The target is a GyrI-like domain-containing protein from Bacillus.

Target sequence: MNDKIVEKEPFQVISKALEVTVKDDQNKKDIPAFWDELNHNGFTDSLKPHIGPLGFLGVCMDFNDQADTFHYVIGVEKTTADTPAGCIEKSIPAAA

Starting nanobody, numbered sequentially along its chain: QVQLQESGGGLVQPGGSLRLSCAASGLTFRNYATGWFRQAPGKEREFVAMIIKLLDITDYADSVKGRFTISRDNGKNTVYLQMDSLKPEDTAVYYCAASREVVYGRNRLLFFKSWGQGTQVTVSS

Co-folded model of the target and the binder:
């Protein structure tokens, strides 16, 4: 099964997000720390009832080239109308 | 918008080696996920290898682990695929792919918006 090639319509992710910088490879420290935080504080556990076929997702998006920043988003695909308390929704553009 | 051009394909005997190159124009690769995919006639396009520098991720399809190596030269906006110990089953058109937005999860879903036109690799005795 080829799980790396997916044609996907735009979709929503229920999530938390972190603004990160690529300067001095700070993103490579901050992103694992963000996963650790959300795993240890119960956020990822709170999302388990909402997990769909894509599982937990890490998303790099919202790039700002002038500031050398982007948003890193941890969440699951939104498959219902409800968004749990403490979550934000992020729109993921169409896959090729 | 990034444009991708593959090169380095050809005819090689089993056990041989090839190095594929993918040149990007117009943009720096630093923030892009890049990868290689392949498609044999009558089959679906399948994942070969990827590198996501933003996340320190390098990954390979099981069928090529230990034989293929993906690498990047960000100064030249080029991604490479070193293919060693080639087998007839590796015969395919190889496509370079890139995306600024990265979606990575358990199923390794990746959004690749930009694709090259492909380069043919034929492994034949």
């Amino acid at each position: 099964m080829n799980d790396k090639i997916v044609e996907k319509e735009p979709f929503q992710v229920i999530s938390k997000a972190l603004e990160v910088t690529v300067k001095d490879d700070q993103n490579k420290k901050d992103i694992p720390a963000f996963w650790d935080e959300l795993n240890h504080n119960g956020f990822t556990d709170s999302l388990k009832p909402h997990i769909g076929p894509l599982g937990f997702l890490g998303v790099c998006m919202d790039f700002n080239d002038q500031a050398d920043t982007f948003h890193y988003v941890i969440g699951v695909e939104k498959t219902t109308a409800d968004t749990p308390a403490g979550c934000i929704e992020k729109s993921i553009p169409a896959a090729a | 918008q990034v444009q991708l051009q593959e090169s380095g394909g050809g005819l090689v005997q089993p056990g041989g080696s090839l190095r594929l190159s993918c040149a990007a124009s117009g943009l720096t690769f630093r923030n892009y996920a890049t990868g290689w995919f392949r498609q044999a006639p009558g089959k679906e396009r399948e994942f070969v290898a990827m590198i996501i520098k933003l996340l320190d991720i390098t990954d390979y399809a099981d069928s090529v682990k230990g034989r293929f190596t993906i690498s990047r030269d960000n100064g030249k906006n080029t991604v490479y695929l070193q293919m060693d110990s080639l087998k007839p089953e590796d015969t395919a058109v190889y496509y370079c792919a890139a995306s600024r937005e990265v979606v990575y999860g358990r199923n390794r879903l990746l959004f690749f918006k930009s694709w090259g036109q492909g380069t043919q690799v034929t492994v034949s005795s």

All structures and effects described here were computed, and none was measured by experiment.

The first variant combined N31Q in CDR1 with V102L, R106F and N107L in CDR3. Asn31 had rested on target Phe63, Val102 had paired backbones with target Cys60, and Arg106 and Asn107 had grazed target Leu54. Predicted affinity was essentially unchanged, and the starting design remained the running best. Leu102 kept the backbone pairing, which needs no particular side chain, while Leu107 gained contact with target Leu54 and Gln31 loosened from Phe63.

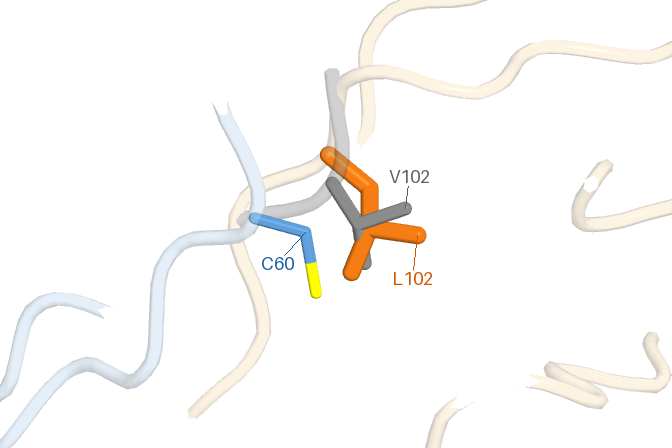
V102L beside target Cys60, with the old side chain gray, the new one orange and target residues blue. In every panel, a dashed line is a polar contact in that particular model; the text goes by what most predictions agree on, which may be fewer bonds.

N31T, R106G, L109F and F111L came next. Leu109 had touched target Val6 and Leu54, and Phe111 had touched target Lys8, Phe11 and Ala95. Predicted affinity rose, and all four changes entered the running best. Phe109 reached target Ile5, Lys8, Phe11 and Leu54, while the other three new residues made only faint contact. The nanobody's Phe37 and Trp115 also met target Val6. Fuller coverage of the target's largely nonpolar N-terminal stretch may explain the gain, though no single change can be credited.

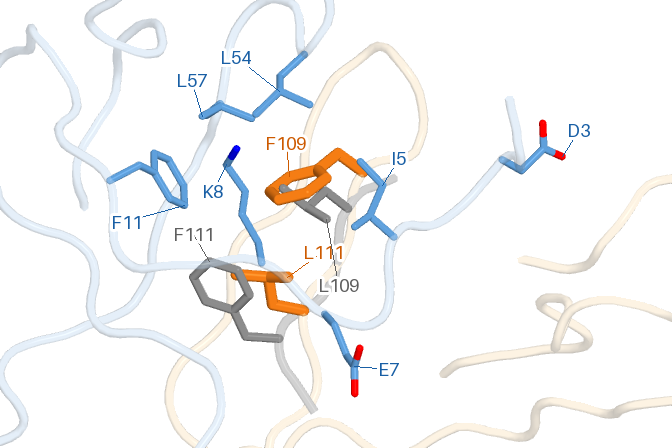
F111L and L109F near target Ile5, Lys8, Phe11 and Leu54.

L54D and D56L in CDR2 were tried with F109L and L110I. The nanobody's Leu54 had lain against target Cys60, Phe63 and Phe70, Asp56 had formed a salt bridge with target Lys28, and Leu110 had brushed the N-terminal stretch beside Phe109. Predicted affinity fell sharply, and no reliable binding mode emerged. Placing a carboxylate among aromatic rings while removing the one that paired with a lysine was probably costly.

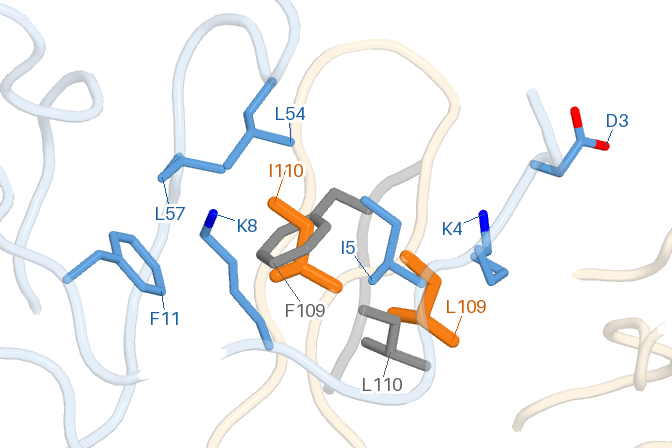
F109L and L110I overlaid on the earlier pose, near target Lys4, Ile5, Lys8 and Phe11.

Another variant carried L54V, D59Y, E101L and G106I. Besides Leu54's aromatic contacts, it altered Asp59, salt-bridged to target Lys4, Glu101, which touched target Met61 and Phe63, and the lightly engaged Gly106. The set was predicted to be harmful. Val54 kept a backbone hydrogen bond to target Asn27, but its shorter side chain reached only Phe70. Tyr59 lost the salt bridge, and Leu101 moved to target Ile92 and Pro93, apparently without making up the losses.

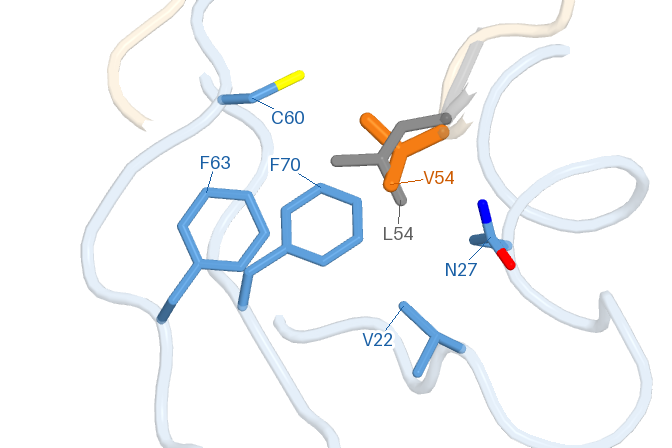
L54V among target Asn27, Cys60, Phe63 and Phe70.

T31V, G105W and G106I replaced three residues with only glancing contacts, Thr31 near target Val22 and the glycines near target Leu54 and Phe56. Predicted affinity was much lower. None of the new side chains held a steady contact. The glycines may have let CDR3 lie close to the target in a way these bulky residues could not.

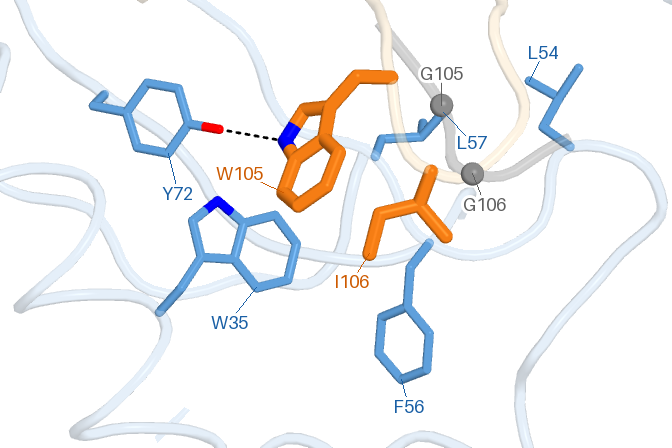
G105W and G106I near target Leu54, Phe56 and Leu57.

T31K, D56W, V103Y and G106Y enlarged four side chains, including Asp56, the partner of target Lys28, and Val103, which sat on target Leu57 and Val59. The combination was predicted to be very harmful. Yet Lys31 formed salt bridges with target Asp65 and Asp68, and Tyr103 reached target Phe11, Val59 and Ile92. Trp56 could not reproduce the charge pair with Lys28, and Phe109 left target Phe11, so the new contacts may have come at the expense of more valuable ones.

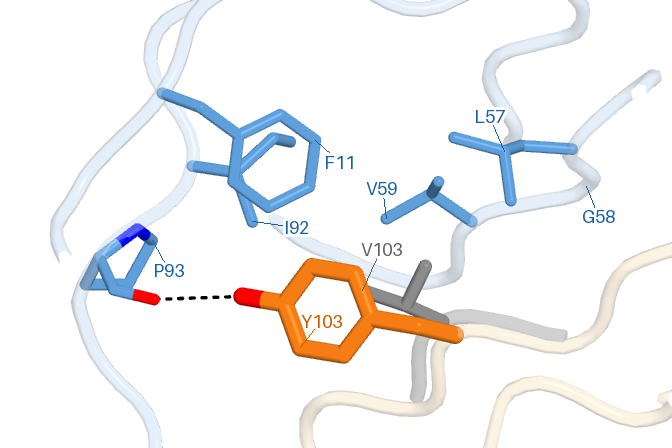
V103Y beside target Phe11, Leu57, Val59 and Ile92.

L54T was combined with Y104W, N107F and L110G. Leu54 had occupied its aromatic site, Tyr104 had paired backbones with target Gly58, Asn107 had hydrogen-bonded to the backbone of target Pro53, and Leu110 had skimmed target Val6. Predicted affinity dropped steeply. Trp104 preserved the pairing, but Thr54 lost target Cys60, Phe107 gave up the hydrogen bond, and Gly110, Phe37 and Trp115 all lost touch with Val6. Thinner nonpolar coverage at two sites was a plausible cause.

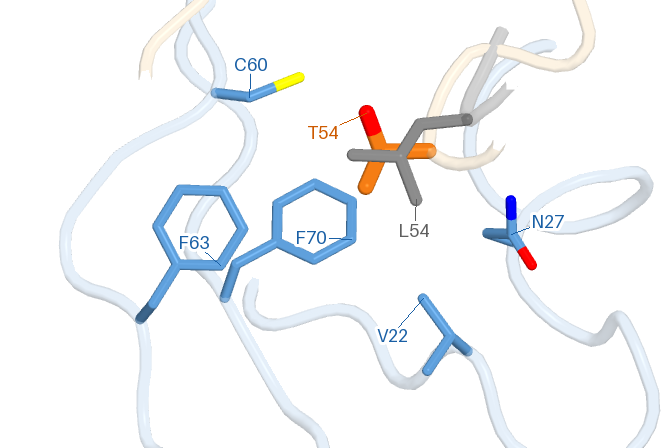
L54T among target Asn27, Cys60, Phe63 and Phe70.

L55D, R100N, G106P and L111Y followed. Leu55 had nestled against target Ile31, Cys60 and Tyr72, while Arg100 had lain on target Phe63 and formed a salt bridge with target Asp65. The other two positions had been peripheral. Predicted affinity was far lower, with no dependable placement of the nanobody. Asp55 would bring charge into a hydrophobic site, and Asn100 lacks both the reach and the charge of arginine.

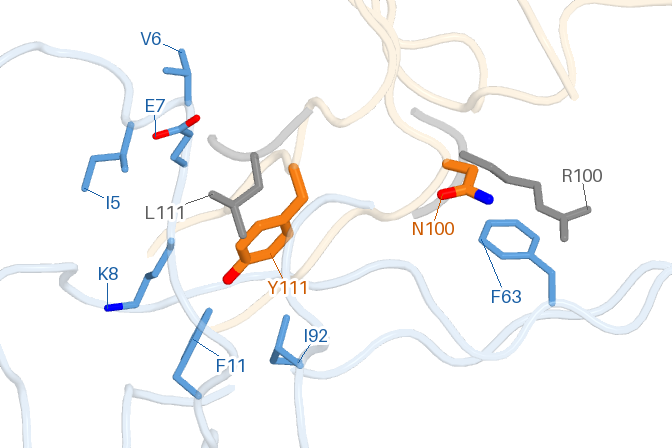
L111Y and R100N overlaid on the earlier pose, near target Val6, Lys8, Phe11 and Phe63.

T31A, G106T and F109G altered two marginal positions and removed the ring that spanned target Ile5, Lys8, Phe11 and Leu54. Predicted affinity fell. Thr106 made backbone hydrogen bonds with target Leu54 and Phe56, Gly109 made one with target Asp3, and Ala31 touched target Phe63. These gains seemingly could not replace the ring and a lost contact between Val103 and target Leu57.

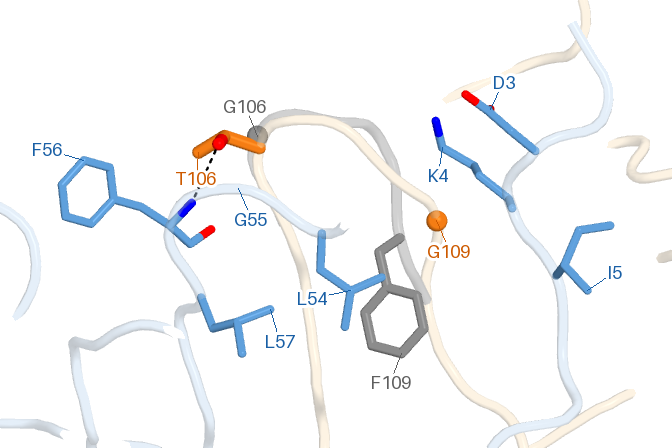
F109G and G106T near target Asp3, Ile5, Leu54 and Phe56.

L54F, V102H and F112W put larger rings at Leu54's aromatic site, at the residue paired with target Cys60, and at Phe112, which grazed target Val6 and Ala95. The prediction was for lower affinity. His102 kept the backbone pairing, and Trp112 remained loosely engaged. Phe54 touched target Val22, Phe63 and Phe70, but neighbouring Leu55 lost target Ile31 and Cys60, suggesting that the added bulk had unseated it.

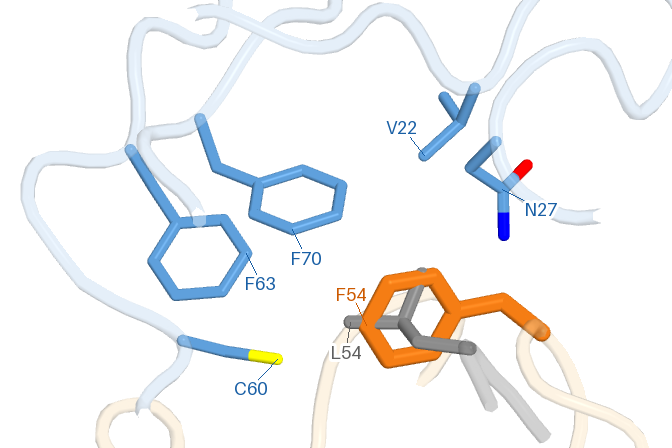
L54F among target Val22, Cys60, Phe63 and Phe70.

R30S, K53G and K113L removed three positive charges. Arg30 had touched target Val22 and formed a salt bridge with target Asp68, Lys53 had been close to the like-charged target Lys28, and Lys113 had rested on target Ala95 and Ala96. The changes were predicted to be helpful, and this variant became the running best. Ser30 and Leu113 made no lasting contact, and Gly53 only grazed Lys28. Relief of repulsion may have contributed, although the nanobody's Arg72 now approached Lys28. The N-terminal contacts also rearranged: Phe47 gained target Ile5, while Phe109 left target Lys8 and Phe11 and paired backbones with target Lys4 and Val6.

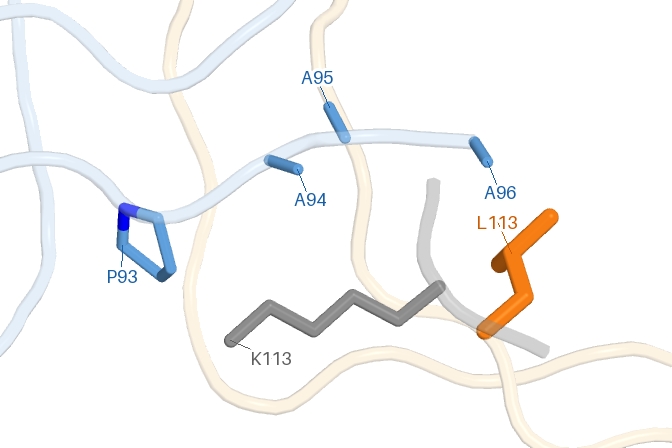
K113L near target Pro93, Ala94, Ala95 and Ala96.

E101A, G105I and R108E all lay in CDR3. Glu101 had touched target Met61, Gly105 had skimmed target Leu54 and Leu57, and Arg108 had lain along target Asp3, Lys4 and Val6. Predicted affinity fell a long way. Ile105 gained nonpolar contacts, but Glu108 loosened, perhaps repelled by Asp3. The whole nanobody shifted, costing Leu55 its contacts with target Cys60 and Tyr72, possibly because position 105 had little room for a side chain.

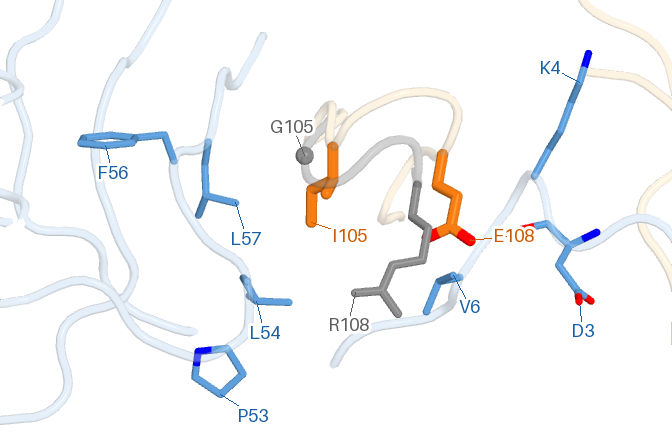
R108E and G105I near target Asp3, Lys4, Val6, Leu54 and Leu57.

L54F, L55I and L111F changed both CDR2 leucines, which together covered target Ile31, Cys60, Phe63, Phe70 and Tyr72, along with the loosely placed Leu111. Much lower affinity was predicted. Phe54 kept its aromatic partners and Phe111 gained target Ile5, but Ile55 retained only Cys60. Either isoleucine's branching near the backbone or crowding by Phe54 could have denied it leucine's fit.

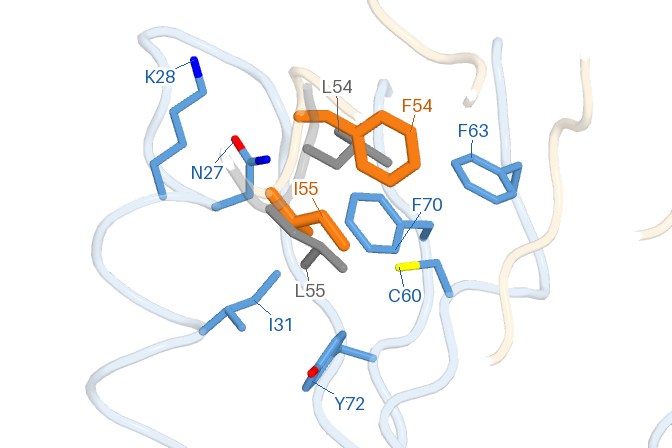
L54F and L55I among target Ile31, Cys60, Phe63, Phe70 and Tyr72.

L55I then appeared with R100T, Y104S and L110Y. These affected Leu55's hydrophobic site, Arg100's hold on target Phe63 and Asp65, Tyr104 opposite target Gly58, and Leu110, by now seated against target Val6, Lys8, Phe11 and Ala95. Predicted affinity plunged, and the complex could not be modelled with confidence. Threonine could not form arginine's salt bridge, but with several anchors disturbed the cause remained unresolved.

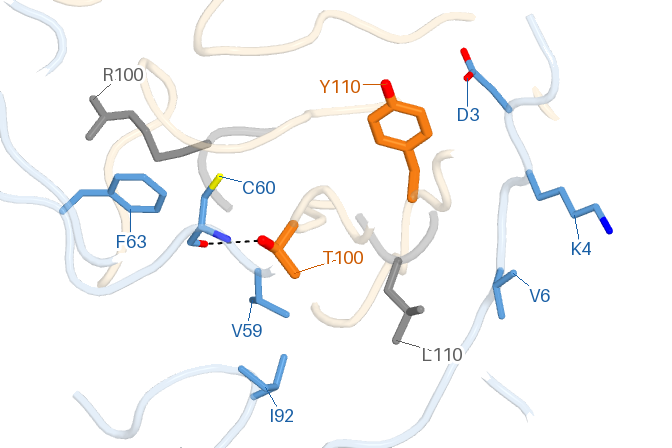
L110Y and R100T near target Lys4, Val6, Cys60 and Phe63.

L54Y, V102A and F109M replaced the leucine against target Phe63 and Phe70 and two residues that paired backbones with the target, Val102 at Cys60 and Phe109 at Lys4 and Val6. The variant was predicted to be severely harmful, and its position on the target was uncertain. Tyrosine may have been too large and polar for the site, and alanine favors an extended strand less than valine does.

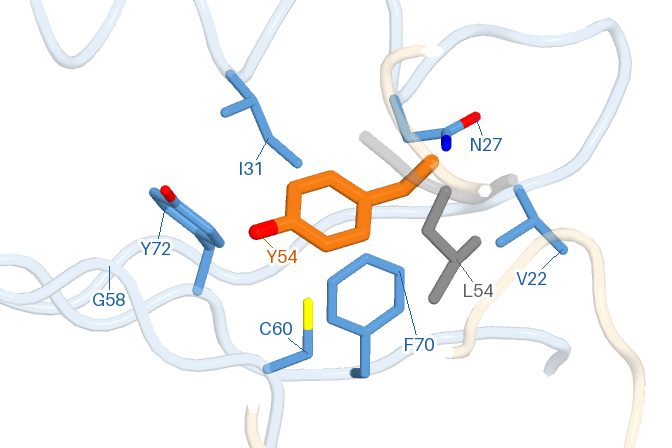
L54Y near target Val22, Asn27, Cys60 and Phe70.

R100Y, G106S and F112L altered the partner of target Asp65, the glycine near target Phe56, and a ring that now lay across target Pro93, Ala94 and Ala95. Predicted affinity was greatly reduced, and no trustworthy pose resulted. Tyr100 could in principle stack on target Phe63, but the salt bridge would be gone, and Leu112 would probably cover less of the target's C-terminal end.

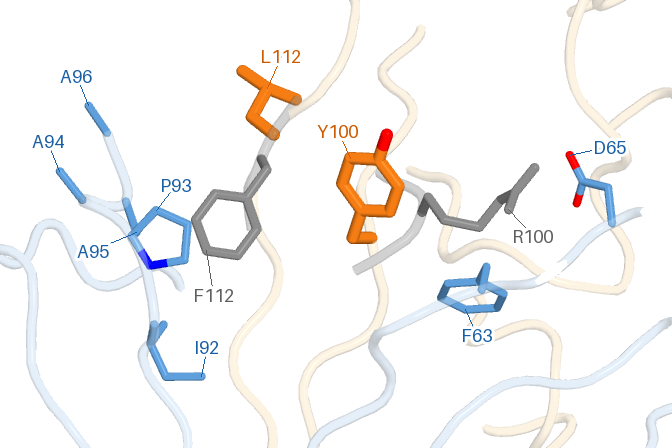
F112L and R100Y overlaid on the earlier pose, near target Phe63, Asp65, Pro93 and Ala95.

R100Y was also tried with L55Y and V103L. Leu55 had touched target Ile31, Cys60 and Tyr72, and Val103 had touched target Leu57, Val59 and Ile92. Again predicted affinity fell sharply, without a well-defined complex. Beyond losing the charge at position 100, this variant may have overfilled two close-fitting sites.

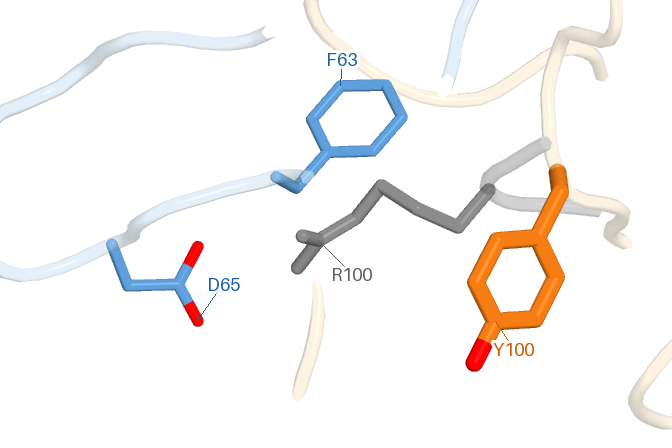
R100Y overlaid on the earlier pose, beside target Phe63 and Asp65.

T34M, G53E, L54I and F109L changed a residue with no stable target contact, the glycine near target Lys28, the leucine on target Phe63 and Phe70, and the ring on target Ile5. Together they were predicted to be harmless but no improvement, so the running best stayed. Met34 remained disengaged, and Glu53 hydrogen-bonded to Lys28 through backbone. Ile54 kept both aromatic contacts and added target Cys60, while Leu109 preserved the backbone pairing and the Ile5 contact. Leucine-sized hydrophobic residues appeared sufficient at both positions.

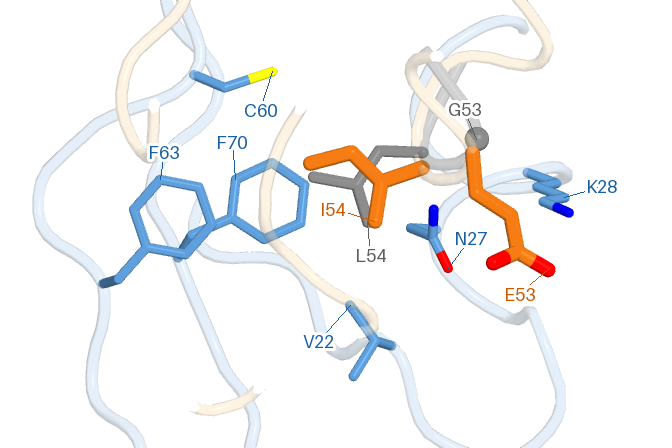
L54I and G53E near target Asn27, Lys28, Phe63 and Phe70.

L55I, R100P and V103I revisited the residues against target Tyr72, Asp65 and Val59, respectively. The set was predicted to be strongly harmful, and no convincing binding mode was found. Although both isoleucine changes looked conservative, proline removed the salt bridge and may have constrained CDR3 just before the segment that paired with the target's strand.

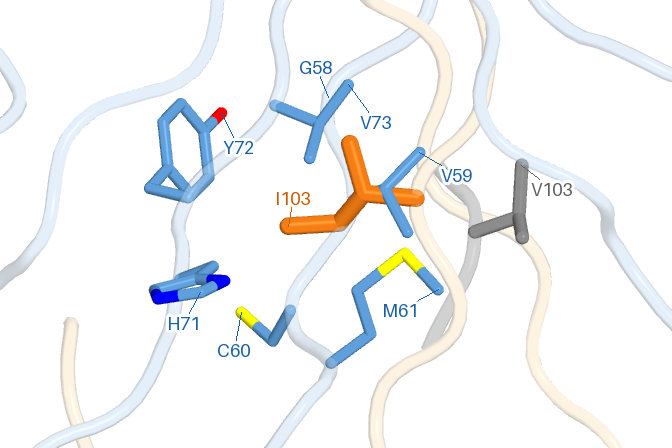
V103I overlaid on the earlier pose, near target Gly58, Val59 and Cys60.

The best design overall carried R30S, N31T, K53G, R106G, L109F, F111L and K113L. Its interface was modelled with confidence, and its predicted affinity was much higher than that of the start.

Final sequence: QVQLQESGGGLVQPGGSLRLSCAASGLTFSTYATGWFRQAPGKEREFVAMIIGLLDITDYADSVKGRFTISRDNGKNTVYLQMDSLKPEDTAVYYCAASREVVYGGNRFLLFLSWGQGTQVTVSS

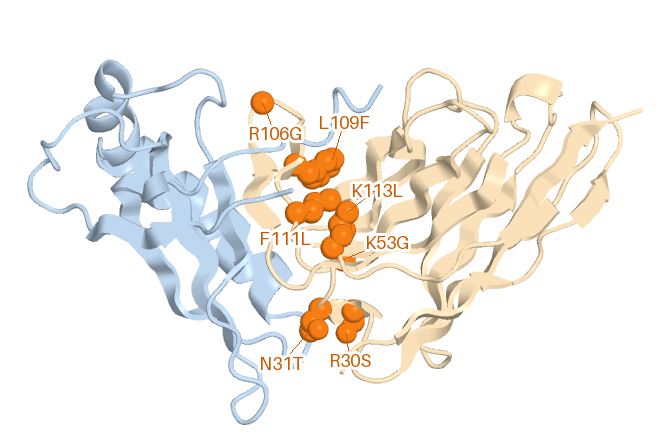
The final complex, with the target pale blue, the nanobody pale orange and side chains that differ from the start as orange spheres.

Because changes always came in groups, the preferences at single positions are inferences. In CDR2, the predictions favored leucine or isoleucine at position 54 against target Phe63 and Phe70, leucine at 55 against target Ile31, Cys60 and Tyr72, and Asp56 opposite target Lys28, with no positive charge at 53. In CDR3, they favored Arg100 bridging target Phe63 and Asp65, backbone pairing of positions 102 and 104 with target Cys60 and Gly58, a compact Val103, and glycine at 105. The target's terminal stretches were best served by Arg108, phenylalanine or leucine at 109, Leu110 and Phe112, supported by framework Phe37, Phe47 and Asp59. The predictions disfavored polar, smaller or aromatic residues at 54, every replacement tried at 55, 100 and 103, and added bulk at 105, even when the new side chains made contacts of their own.